# Minibinder side chains at the surface of toxin YoeB

YoeB is a bacterial toxin that cleaves messenger RNA on the ribosome. The site addressed by this 91-residue helical minibinder spanned several strands, the edge of a helix and the neighboring loops.

Target sequence: MKLIFAERAWEDYLYWQSTDKKILKRINILIKDIKRNPFEGIGDPEPLKYNWSGFWSRRITKEHRLVYTVKKDSILIAQCRFHY

Starting binder sequence: SEERSRQITREMAKASPREVAEQKDWARAMVTVIPHLNIPELKQWRTGAQVIVRQANAAIPTAKDPKGLKEAIVLLKELIKRIKEAIAALQ

Computed backbone of the complex, before any changes:
């Protein structure tokens, strides 16, 4: 299963890599769990509100969410800093 | 439903400047997702974004942060434009 970062998500990932390694570690744990269990597991997985169907979130912290969607052969990370 | 749409409009009107800033930020983030979406997904996003623009416009007269909502509408309209361009490029 491939892992794809949208441009914004990669910018967020690099931000955490240089700013807060604890949050980066949490993001890595969440991505691993999504690969195993795309729609259930740690971080309170839930679908995004409104009409952004197909996208899900997992809680990084109170202020930050990991936003993703699952395709046939890949996981696409859309954002991993701030709330959507 | 029309009642749900009115409820969302009321929620948008009550949004704080911080909450509006988060919505603007997400609208910018969504532009970077477009290259990874297929035509059915793009069409669904276009319809969703158009609904949100309508709801945000309706919220402005009673909004806590009307300037922020106007800025969010600009970003959502740019998103819609980018989605239309991506659909055209794939057809």
């Amino acid at each position: 299963m491939k892992l794809i970062f949208a441009e914004r998500a990669w910018e967020d990932y690099l931000y955490w890599q240089s700013t807060d390694k604890k949050i980066l570690k949490r993001i890595n744990i969440l991505i691993k769990d999504i690969k195993r269990n795309p729609f259930e597991g740690i971080g309170d997985p839930e679908p995004l509100k409104y009409n952004w169907s197909g996208f899900w979130s997992r809680r990084i912290t109170k202020e930050h969410r990991l936003v993703y969607t699952v395709k046939k052969d890949s996981i696409l990370i859309a954002q991993c800093r701030f709330h959507y | 439903s029309e009642e749900r749409s009115r409820q969302i409009t009321r929620e948008m009107a009550k949004a704080s400047p911080r909450e509006v800033a988060e919505q603007k930020d997400w609208a910018r983030a969504m532009v970077t997702v477009i290259p990874h979406l297929n035509i059915p997904e793009l069409k669904q996003w276009r319809t969703g974004a158009q609904v949100i623009v309508r709801q945000a416009n309706a919220a402005i007269p009673t909004a806590k942060d009307p300037k922020g909502l106007k800025e969010a509408i600009v970003l959502l309209k740019e998103l819609i434009k980018r989605i239309k361009e991506a659909i055209a490029a794939l057809q």

On the target, a loop carried the aromatic residues Y50, W52 and F55, the strands supplied K71, L76, A78 and Q79, and the helix presented E7 and R8. Each design was made from the incumbent, the best design up to that point, and compared with it. All structures and effects on binding described here came from computation, with no experiment behind them.

## The aromatic loop and K71

The first design changed M to H at position 30, in binder helix 2, and was predicted to weaken binding greatly. The methionine had rested against target W52, and so did the histidine, so the contacts alone did not explain the drop. A rigid, polar ring may have suited this nonpolar spot less well than a flexible, hydrophobic chain.

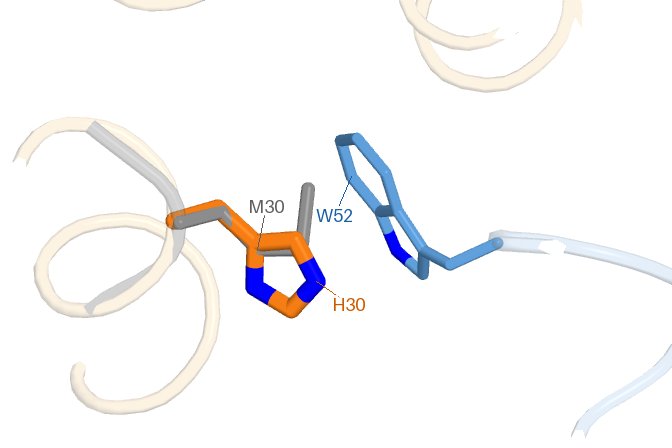
M to H at binder position 30 beside target W52, with the old side chain in gray, the new one in orange and the target in blue. Dashes in these pictures mark polar contacts in a single prediction; the text counts only contacts that most of the models share.

With E to V at position 41, in binder helix 3, computed binding went down sharply. The glutamate had formed a salt bridge with target K71, and the mutant could not be placed reliably on the target. Valine is short and uncharged, so the loss of that ion pair was a likely cause.

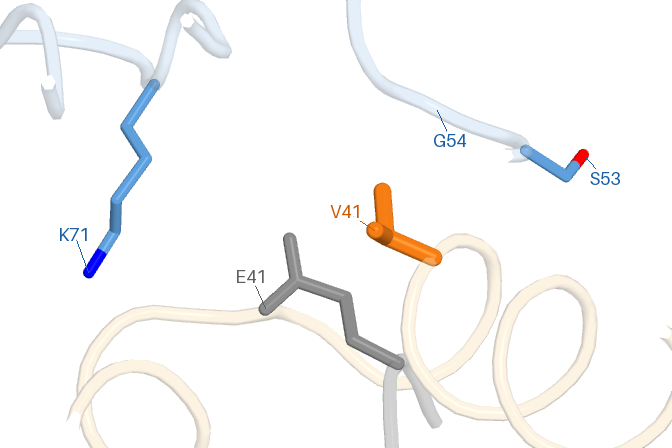
E to V at binder position 41, with target S53, G54 and K71.

E to Q at the same position was also computed to be strongly unfavorable, and its placement was uncertain too. Glutamine has about the reach of glutamate and can form hydrogen bonds, but it is neutral. Taken together, the two mutations suggested that the negative charge facing target K71 was what mattered.

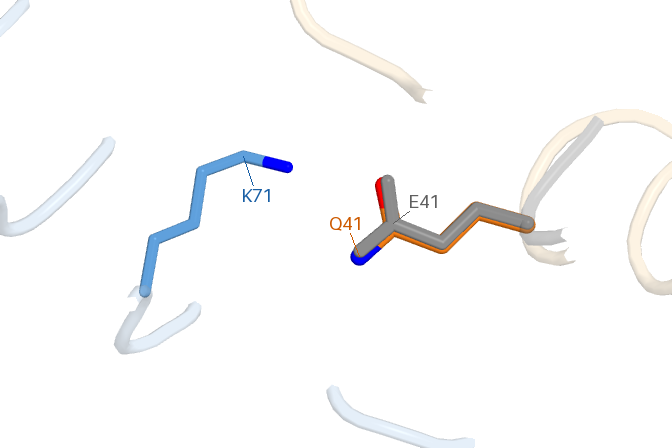
E to Q at binder position 41, overlaid on the earlier design's pose, with target K71.

Changing L to E at position 37, in the loop after binder helix 2, was predicted to weaken binding severely. The leucine had lain against target F55, whereas the glutamate design gave no dependable model of the complex. A carboxylate is costly to remove from water and probably made a poor partner for a phenyl ring.

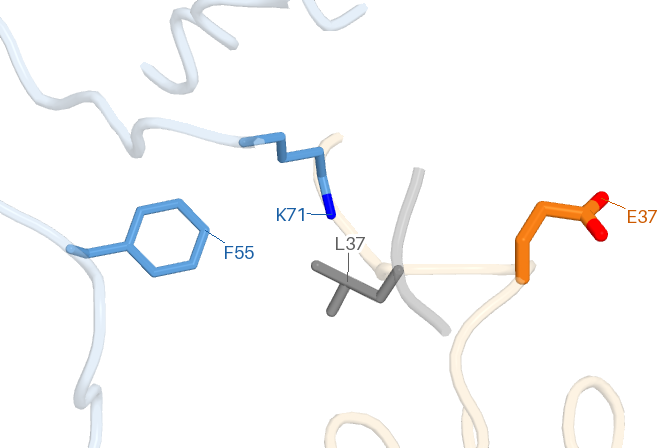
L to E at binder position 37, laid onto the earlier pose near target F55 and K71.

The next design combined Q to I at position 23, in helix 2, with L to I at position 79, in helix 4, and computed binding fell steeply. Binder Q23 had only grazed target Y50, and binder L79 had been just as marginal against target W52. Such light contacts did not account for the loss, and no trustworthy structure was available to show new ones. Either mutation, or both, could have been responsible.

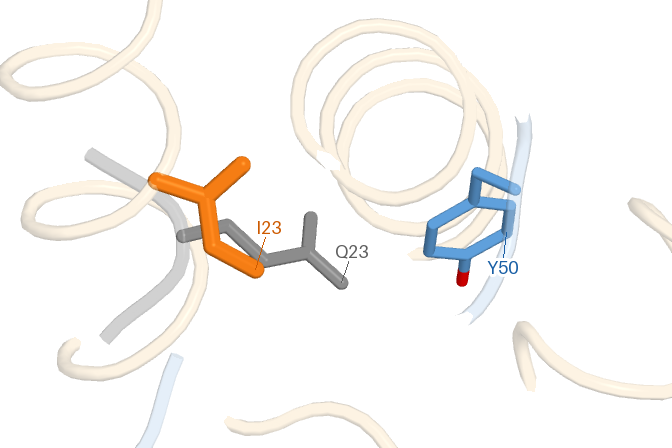
Q to I at binder position 23, superimposed on the earlier pose, with target Y50.

## The target helix and adjoining strands

T to K at position 32, in binder helix 2, was computed to be highly unfavorable. The threonine had fitted against target E7 and R8 and formed a hydrogen bond to the R8 backbone. The lysine design had no well-defined binding mode. It presumably lost that short-range bond while bringing a positive charge close to the arginine.

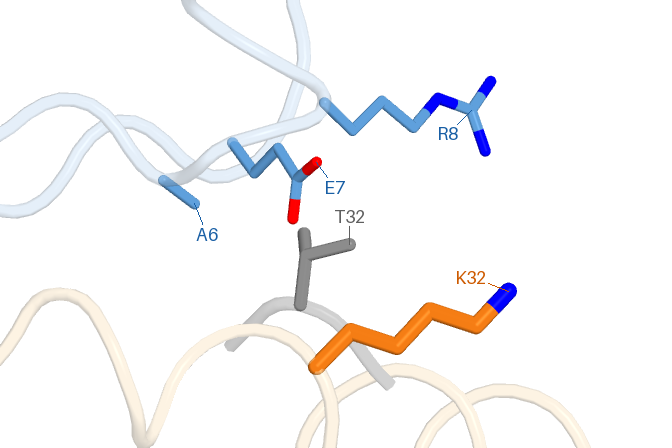
T to K at binder position 32, with target A6, E7 and R8.

Computed binding also went far down for T to V at position 32, again without a reliable placement. Valine has nearly the shape of threonine, with a methyl group in place of the hydroxyl. Shape alone therefore seemed insufficient, which pointed to the hydrogen bond with the backbone of target R8 as the feature both replacements lacked.

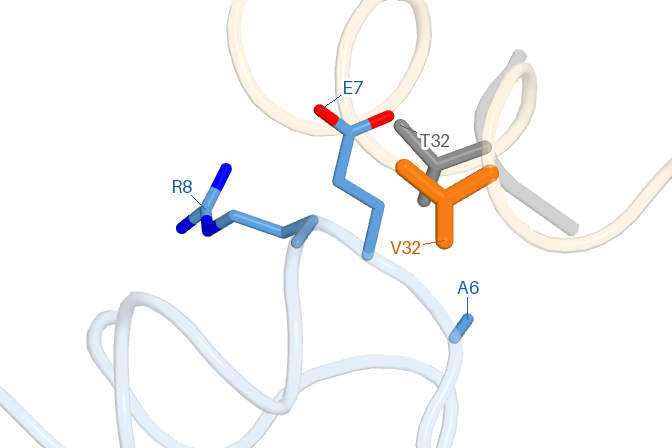
T to V at binder position 32, overlaid on the earlier pose beside target A6, E7 and R8.

A to F at position 29, in helix 2, together with A to E at position 49, in helix 3, was predicted to weaken binding by a wide margin. Binder A29 had sat against target R8, and binder A49 had brushed target W52. The new side chains could not be located with confidence. A phenyl ring might have crowded the target helix, or a charge might have been partly buried beside the tryptophan, but the paired design could not separate these possibilities.

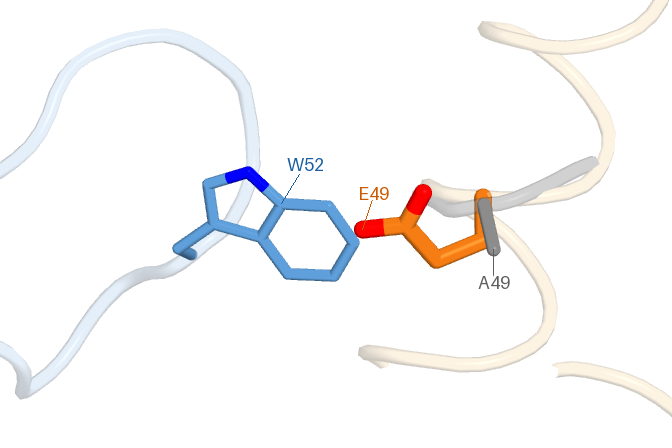
A to E at binder position 49, laid onto the earlier pose, with target W52.

Mutating H to Y at position 36, late in binder helix 2, sent computed binding sharply down. The histidine had contacted target A6 and L76, while its backbone formed a hydrogen bond with target K71. No credible arrangement emerged for the mutant. Tyrosine offers the same backbone groups, so its longer ring was the more plausible difficulty. The starting design was still the incumbent.

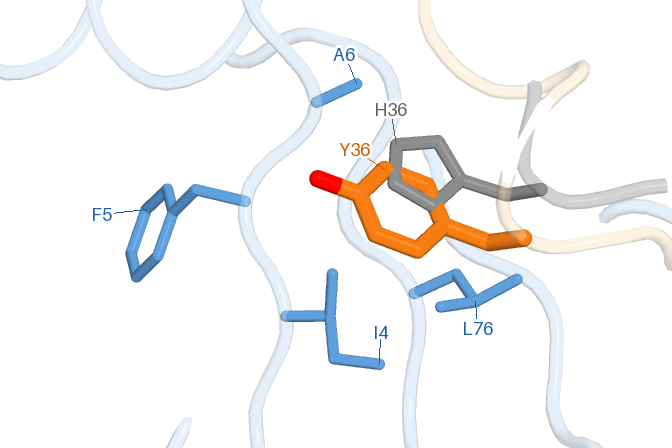
H to Y at binder position 36, with target I4, F5, A6 and L76.

## The nonpolar patch around W52 and F55

M to I at position 30 was predicted to strengthen binding. Isoleucine kept the contact with target W52, and new contacts appeared nearby, between binder W26 and target F55 and between binder V33 and target L76. Unlike histidine, it preserved the hydrophobic character of the position, and in this background its compact shape may have let helix 2 settle closer. This design became the incumbent, and I30 was carried forward.

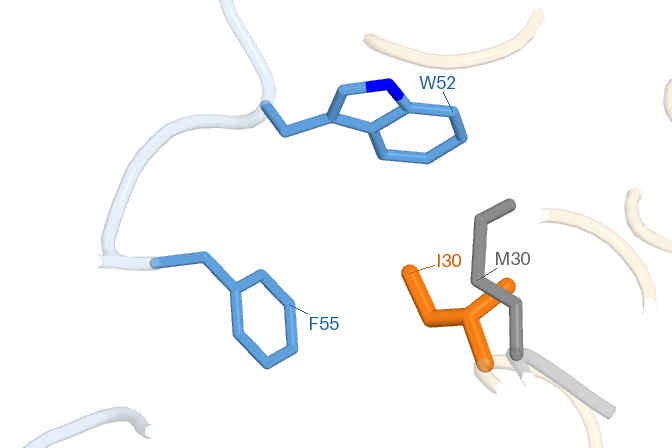
M to I at binder position 30, with target W52 and F55.

W to N at position 45, in binder helix 3, was computed to be very unfavorable. In the incumbent, the tryptophan had leaned on target F55, but with asparagine the binder's position became uncertain. A small polar amide probably could not replace the broad nonpolar face of the indole. As at position 37, a hydrophobic partner for F55 appeared to be preferred.

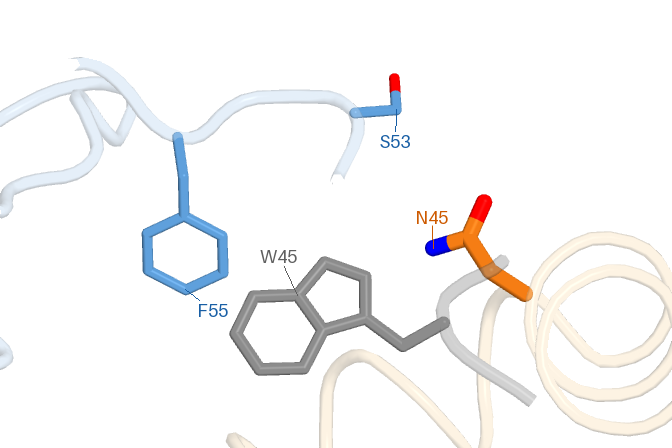
W to N at binder position 45, superimposed on the earlier pose, with target S53 and F55.

When I to F at position 8, in helix 1, was paired with Q to H at position 23, computed binding dropped a long way. Both binder positions touched target Y50 before and after the change, so the contacts offered no clear explanation. Two new rings around one tyrosine may have fitted awkwardly, although neither mutation was tested alone.

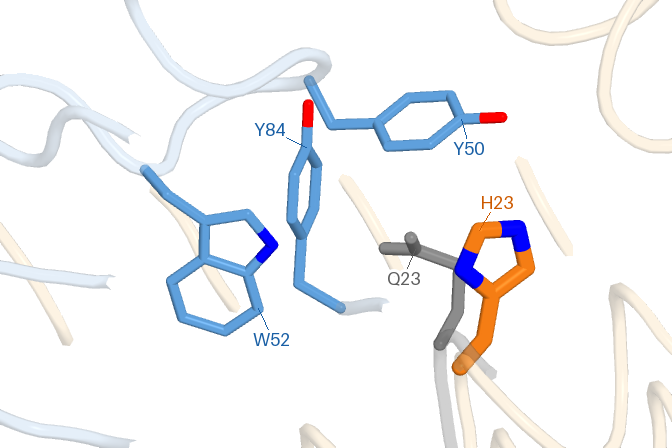
Q to H at binder position 23, with target Y50, W52 and Y84.

Computed binding went up with W to I at position 26, in binder helix 2. The tryptophan had reached target L48, W52, F55, V67, A78, Q79 and Y84, whereas the isoleucine contacted only L48. Elsewhere, binder Q23 gained a hydrogen bond to target W52, binder D25 gained one to target Q79, and binder E22 exchanged its contact with target H83 for one with F82.

One reading was that the bulky indole, despite its many neighbors, had kept this part of the helix from making those polar contacts. A widely connected side chain was thus not necessarily the preferred one. The design carrying both I26 and I30 became the incumbent.

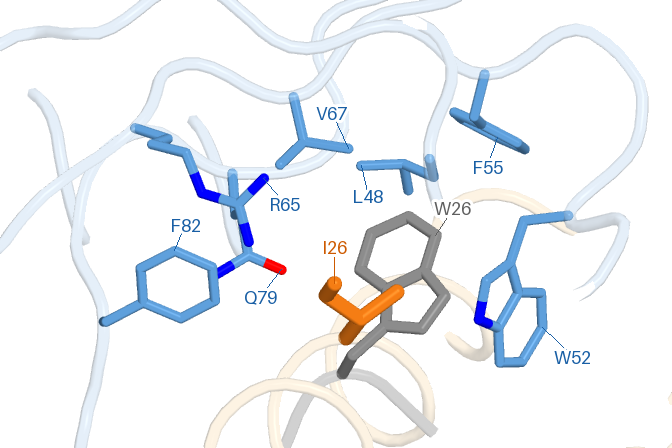
W to I at binder position 26, with target L48, W52, F55, R65, V67, Q79 and F82.

## Along the loop from Y50 to F55

V to A at position 51 and I to M at position 52, both in binder helix 3, were together computed to be favorable. Binder V51 had made no consistent contact with the target, and the alanine only skimmed target N51. The methionine retained the contacts of I52 with target Y50 and W52 and extended to N51, while binder Q55 gained a hydrogen bond to that same asparagine.

Replacing two beta-branched residues with ones better suited to a helix may have eased the fit against the loop, though the gain could not be assigned to either alone. Both mutations passed into the new incumbent.

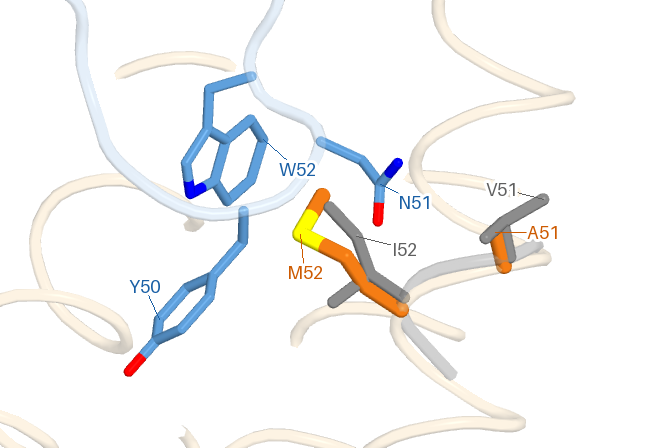
I to M at binder position 52 and V to A at position 51, with target Y50, N51 and W52.

E to K at position 11, in binder helix 1, left computed binding essentially unchanged. The glutamate had made only glancing contact with target Y50, and the lysine lay more fully against it. The closer contact and reversed charge brought no net benefit, as might be expected at the rim of an interface, and the incumbent kept E11.

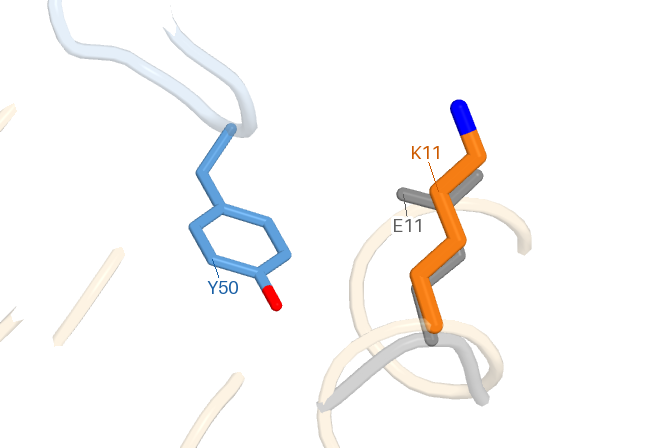
E to K at binder position 11, with target Y50.

I to M at position 30, which restored the starting residue, was predicted to be about neutral for binding. Both side chains contacted target W52 and F55. Binder H36 gained a contact with target A6, while binder V33 lost its contact with target L76. The earlier advantage of isoleucine therefore seemed to depend on its surroundings, perhaps on the large tryptophan then at position 26. The incumbent retained I30.

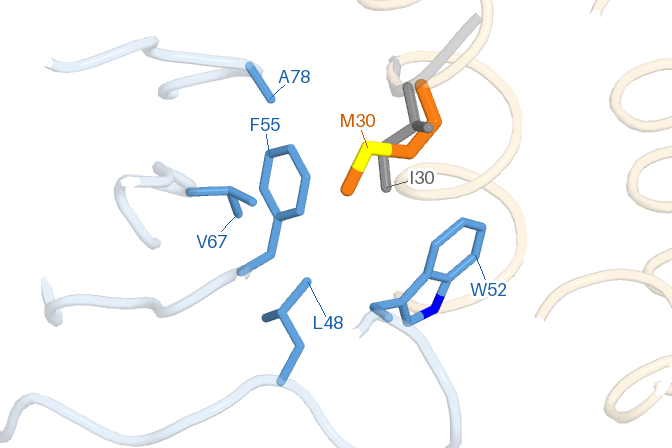
I to M at binder position 30, with target L48, W52, F55, V67 and A78.

## The interface as a whole

The best design overall carried W to I at position 26, M to I at position 30, V to A at position 51 and I to M at position 52. It was predicted to bind far more strongly than the starting design, and its interface was modelled with confidence.

Final binder sequence: SEERSRQITREMAKASPREVAEQKDIARAIVTVIPHLNIPELKQWRTGAQAMVRQANAAIPTAKDPKGLKEAIVLLKELIKRIKEAIAALQ

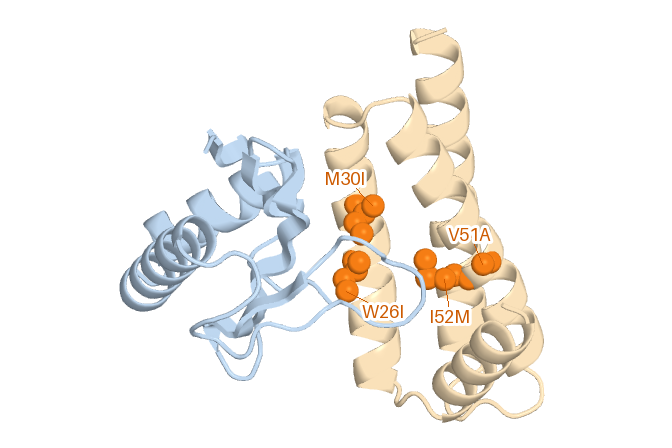
The whole final complex, with the target in pale blue, the binder in pale orange and the side chains that differ from the start as orange spheres.

The predictions favored a binder that covered the target's aromatic loop and adjacent strands with hydrophobic side chains. Moderate size suited the center, with isoleucine preferred to tryptophan at binder position 26 and either isoleucine or methionine then serving at position 30. Binder L37 and W45 were best retained near target F55, and binder V33 lay against target L76 and A78. Along target Y50 to W52, the preferred combination was binder M52 with A51.

Around this center, the predictions favored specific polar partners: a negative charge at binder position 41 for target K71, a threonine hydroxyl at position 32 for the backbone of target R8, and histidine over tyrosine at position 36. In the final model, binder D25 also paired with target R8, binder R18 with target E63 and binder E19 with target K49, although none of these salt bridges was tested by mutation.

The changes to avoid, by the same predictions, were polar or charged replacements at binder positions 30, 37 and 45, loss of the charge at 41, and loss of the hydroxyl at 32. The paired mutations gave less direct grounds for keeping positions 29 and 49 small and for leaving binder I8, Q23 and L79 as they were.